Interviewer: A phenylalanine near the end of the chain marks this site on a DUF2811 domain-containing protein from Nostocaceae.

The target sequence is: MNATVNIFTQIPTPLHDCMQDYLQQHPDWDEKRLLSAAVSLFLLQHGDGDRQVGQVYLEAMFHRS

The starting minibinder, 84 residues long, is: SNKELLIQNVLTLKKMFGLEDKFPKEFKLLEKGKMSPKAIFRLLKKIEKELKKEGLYDKEAAQSIADIKDFYEEHALPEAEAEQ

Computed backbone of the complex, before any changes:
């Protein structure tokens, strides 16, 4: 079991609305899974993504965690 | 598209295991979207063999590769064949 943290932040209303629409139409996704996939993908594509970031991405995309 | 997801899955393995120097021509073509799904699958098998050779093929790596192979067979290959 990996350690997790809570974050509290604000996002633009249009983005939140799009997220909620997606989650309504894809019941196998939730906010944690979606955010993990999106943030890890950004870091893989634009940052110095490492094995742990890549693992988070693949686990989110294949729904293993 | 399922091809784009397959591409990203294999590029993620590249970053996870530092494979940039092992298959530079293939990864360049992959990044350009110039590889067919079958060619991507052949690259995936080469990656698996390389990880075994380097002693990097642990349980986590094996599971990730198996998931990507299943995705290829269930989604990317059928989609590509339906477009022919």

How do they meet?

Designer: Every structure and outcome here is a computed prediction, plausible but unconfirmed by measurement. The binder's first helix lies along the target's Leu41, Leu44, Tyr57 and Leu58. Its fourth helix covers that phenylalanine, Phe62, and reaches the target's Arg51, Gln55 and Arg64.

Interviewer: What does K3Y/T12A do in the first helix?

Designer: It is predicted to impair binding severely. The binder's Lys3 has no stable target contact, but Thr12 nestles among the target's Leu44, Gly54, Tyr57 and Leu58. Alanine may underfill that space, though the mutant cannot be placed reliably and either mutation could be responsible.

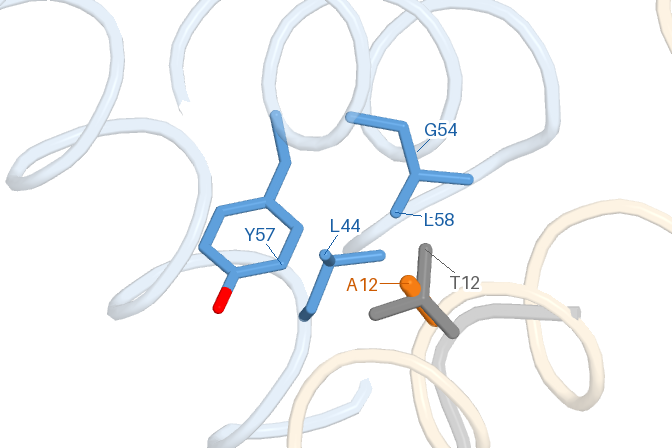
T12A is shown with target Leu44, Gly54, Tyr57 and Leu58, the old side chain in gray, the new in orange and the target's residues in blue. Only one of the repeated predictions is pictured each time, with dashes for its possible hydrogen bonds; the discussion ignores those that don't recur across predictions.

Interviewer: And D67G/I68Y, in the fourth helix?

Designer: That design underperforms badly in silico, with no dependable bound arrangement. Both original residues touch the target's Phe62, and Asp67 forms a salt bridge with its Arg64. Glycine removes the charge and may loosen the helix, while tyrosine may crowd the ring.

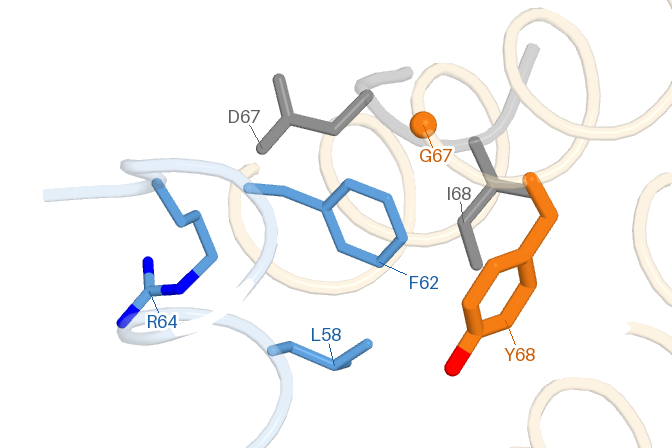
D67G/I68Y appears beside target Leu58, Phe62 and Arg64.

Interviewer: What about D67V alone?

Designer: Binding is predicted to weaken sharply, and again the binder's placement is uncertain. Valine could in principle touch the target's Phe62 but cannot pair with Arg64, which suggests that the acid matters.

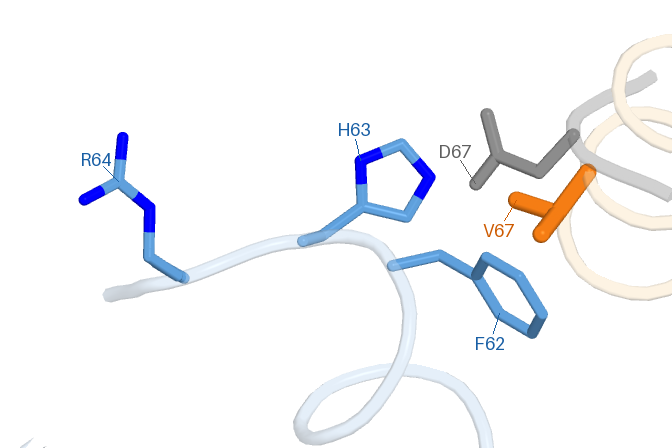
D67V is drawn with target Phe62, His63 and Arg64.

Interviewer: How does H75E fare?

Designer: It is predicted to be neutral. This far along the fourth helix, neither histidine nor glutamate steadily engages the target, so the starting design stays.

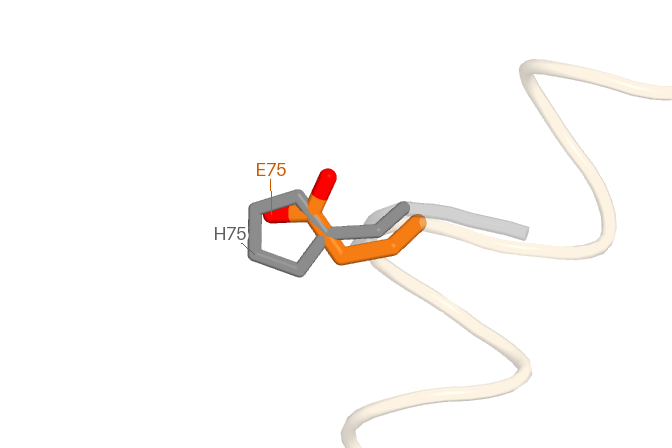
H75E is shown with no target residue close enough to draw.

Interviewer: What happens with A61Q/F71L?

Designer: The pair is predicted to be strongly deleterious. Where Ala61 grazes the target's Arg51, glutamine hydrogen-bonds to its Gln55. However, Leu71 loses the hold that Phe71 has on target Phe62, and the binder's Glu60 loses its salt bridge to Arg51. Those losses probably outweigh the new bond, though the mutations are not separated.

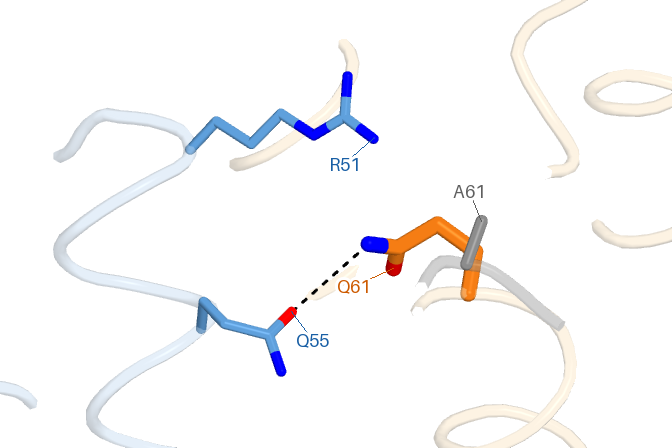
A61Q appears with target Arg51 and Gln55.

Interviewer: And N9F/L56K?

Designer: This design outperforms the start in silico. In the first helix, Asn9 touches the target's Leu58 and Phe62, and phenylalanine extends that reach to Tyr57 and Met61. An aromatic ring suits such a hydrophobic patch. Binder position 56, in a loop, makes no lasting contact either way, so N9F is the likelier cause, though it is not isolated here. Both mutations carry forward.

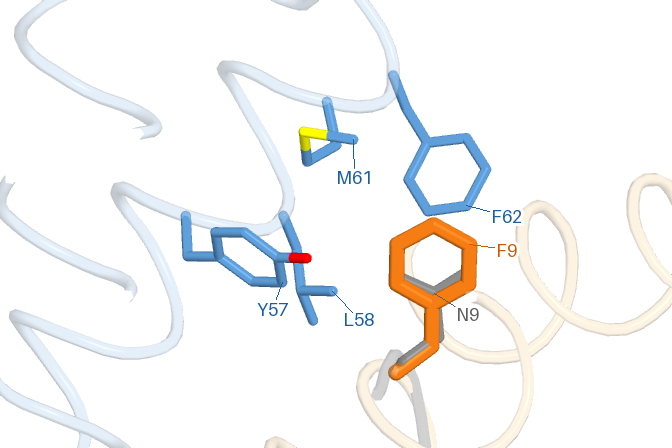
N9F is shown among target Tyr57, Leu58, Met61 and Phe62.

Interviewer: What does adding Q8W/M16W do?

Designer: It is predicted to impair binding greatly, leaving no trustworthy complex. The binder's Gln8 rests on target Leu41 and Tyr57 and hydrogen-bonds to Gln45, while Met16 lies over target Arg51, Gly54 and Gln55. Tryptophan may be too bulky at either spot, and it lacks glutamine's amide.

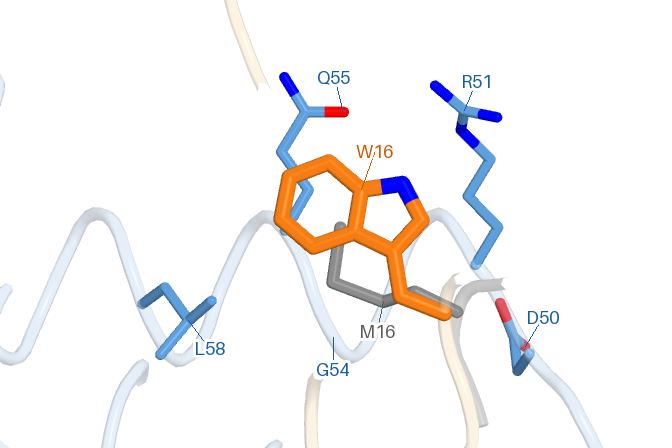
M16W is drawn with target Asp50, Arg51, Gly54, Gln55 and Leu58.

Interviewer: How about D67E?

Designer: Predicted binding is essentially unchanged. Glutamate keeps aspartate's contact with target Phe62 and its salt bridge to Arg64, supporting the idea that charge matters more than length here. Elsewhere, the binder's Lys15 loses its hydrogen bond to the backbone of target Leu44, without evident net cost. Asp67 stays.

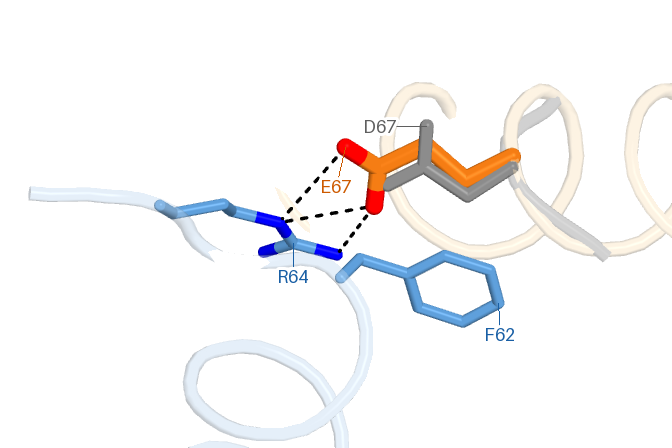
D67E appears beside target Phe62 and Arg64.

Interviewer: And F9L?

Designer: In silico, it underperforms the best design so far. Leucine retains the target's Phe62 but gives up Tyr57, Leu58 and Met61. The binder's Leu5 picks up Met61 and its Met16 picks up Leu58, apparently without making up for the broad ring.

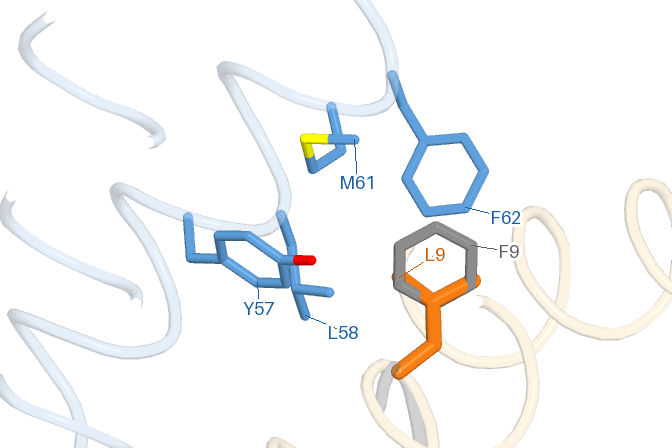
F9L is shown with target Tyr57, Leu58, Met61 and Phe62.

Interviewer: What comes of F9N/F17H?

Designer: It is predicted to weaken binding substantially. The restored Asn9 reaches only Phe62 of the target's patch, and His17 merely brushes target Arg51, against which Phe17 rests. Both mutations trade hydrophobic surface for polarity, so both may contribute.

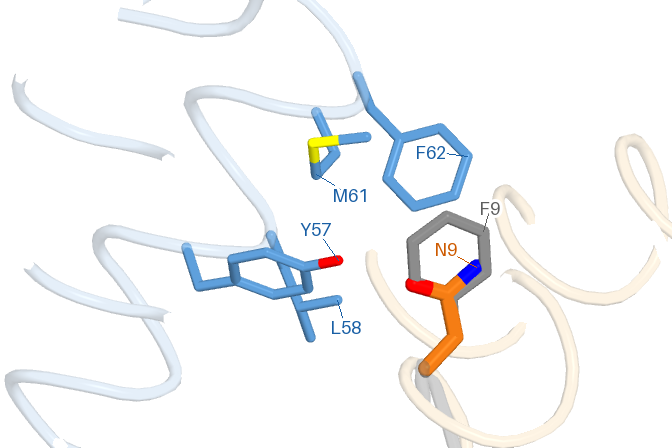
F9N is drawn against target Tyr57, Leu58, Met61 and Phe62.

Interviewer: What about S64N, in the fourth helix?

Designer: That mutation is predicted to strengthen binding. In the best design so far, Ser64 only skims the target's Gln55 and Leu58. Asparagine settles against Leu58 and hydrogen-bonds to target Gln55 and Arg64, probably because its amide reaches farther and can both donate and accept. It is kept alongside N9F/L56K.

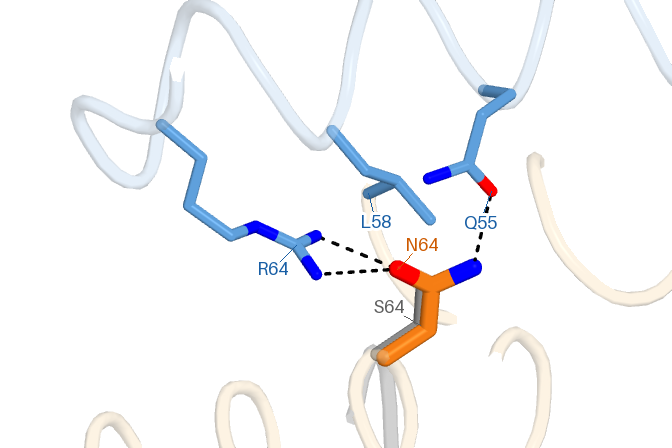
S64N appears with target Gln55, Leu58 and Arg64.

Interviewer: And N64E at the same position?

Designer: It is predicted to be highly deleterious. Glutamate still touches the target's Leu58 but loses the hydrogen bonds to Gln55 and Arg64. Its longer chain may put the polar end out of register, and a nearby arginine does not guarantee a salt bridge.

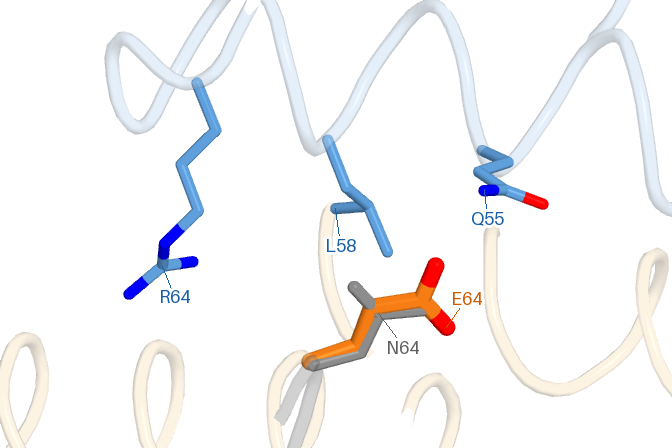
N64E is shown beside target Gln55, Leu58 and Arg64.

Interviewer: How does I65V/K69E compare?

Designer: It comes out about level in silico and is not kept. Neither of these fourth-helix positions holds a target contact before or after.

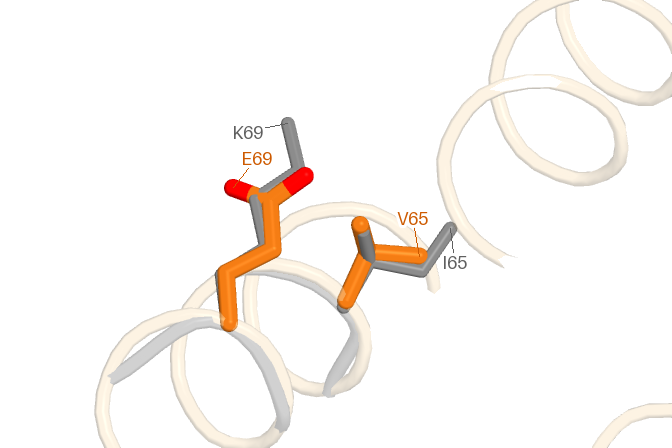
I65V/K69E is shown with no target residue within drawing range.

Interviewer: And I65V by itself?

Designer: Alone, it is predicted to impair binding severely, and no convincing complex emerges. Ile65 has no regular partner on the target, so the contacts explain neither this result nor the tolerance alongside K69E. Altered packing within the binder is only a guess.

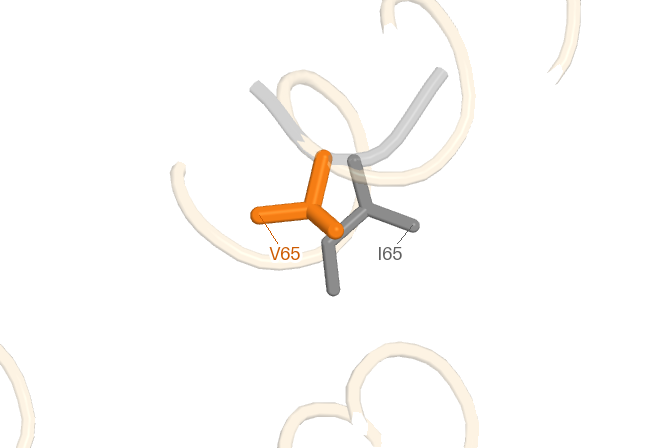
I65V is laid onto the earlier design's pose, with no target residue near enough to draw.

Interviewer: What does K46R do?

Designer: The swap is predicted to be neutral. It preserves a positive charge on the third helix, where neither side chain makes a lasting target contact. Lys46 remains.

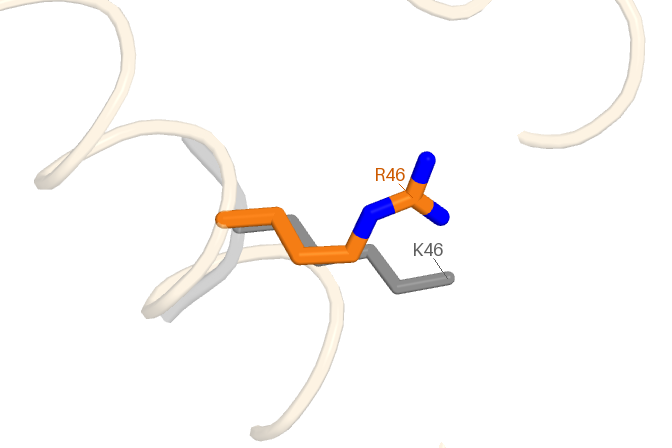
K46R appears with no target residue close enough to include.

Interviewer: And L6Y/P24A?

Designer: Predicted binding hardly changes, and neither mutation is carried forward. These positions, in the first and second helices, stay out of steady contact with the target. The binder's Phe71 does slip off target Phe62, so losing that contact is not always costly.

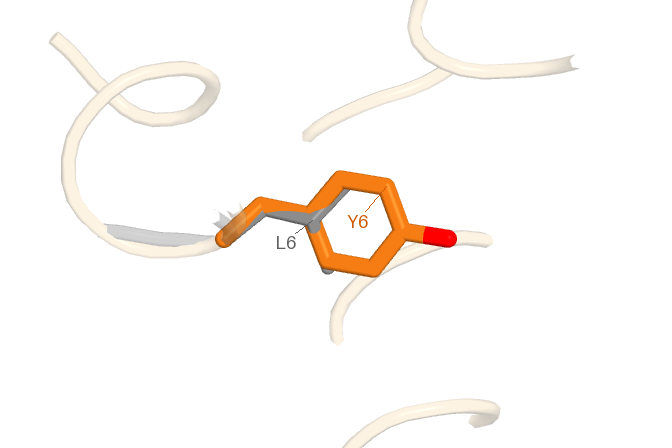
L6Y is shown without any target residue in drawing range.

Interviewer: How does T12V/N64D fare?

Designer: It underperforms the best design so far in silico. Val12 keeps threonine's contacts with target Leu44, Gly54, Tyr57 and Leu58. Asp64 retains target Gln55 and Leu58 and now forms a salt bridge with Arg64, while the binder's Met16 gains contact with Leu58. The contacts do not explain the decline, and either mutation could cause it.

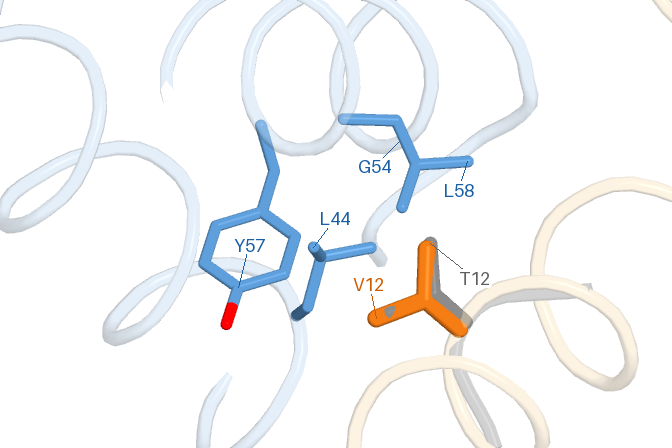
T12V is drawn among target Leu44, Gly54, Tyr57 and Leu58.

Interviewer: Which design is best overall?

Designer: The one carrying N9F/L56K/S64N, which far outperforms the start in silico and has a confidently predicted interface.

Its sequence is: SNKELLIQFVLTLKKMFGLEDKFPKEFKLLEKGKMSPKAIFRLLKKIEKELKKEGKYDKEAAQNIADIKDFYEEHALPEAEAEQ

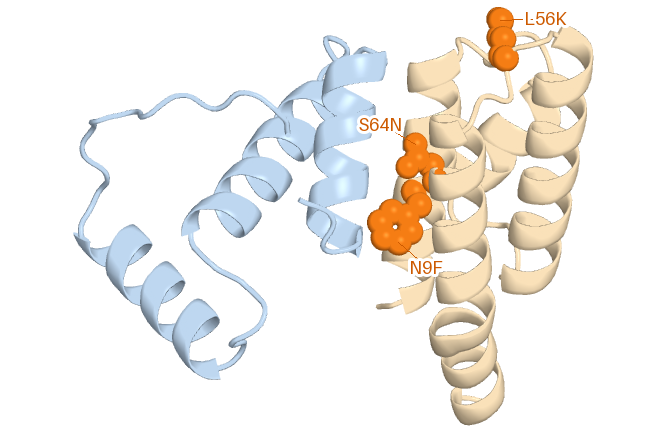
The whole final complex shows the target in pale blue and the binder in pale orange, with side chains that differ from the start as orange spheres.

Interviewer: What does this target want from a binder?

Designer: The predictions favor a broad aromatic ring at binder position 9, covering the target's Tyr57, Leu58, Met61 and Phe62. They favor asparagine at binder position 64, linking target Gln55 and Arg64, and an acid of either length at 67 to pair with that arginine.

Around these, the preferred design keeps Gln8, Thr12, Lys15 and Met16 along the first helix, and Ile68 and Phe71 against target Phe62. The binder's Phe17, Asp58 and Glu60 meet target Arg51 with a ring and complementary charges.

The predictions disfavor a smaller side chain at binder position 9, glutamate at 64, valine at 67 and, on its own, valine at 65. Tryptophans at 8 and 16 and replacements for Thr12 or Phe17 also look risky, though that evidence comes only from paired mutations.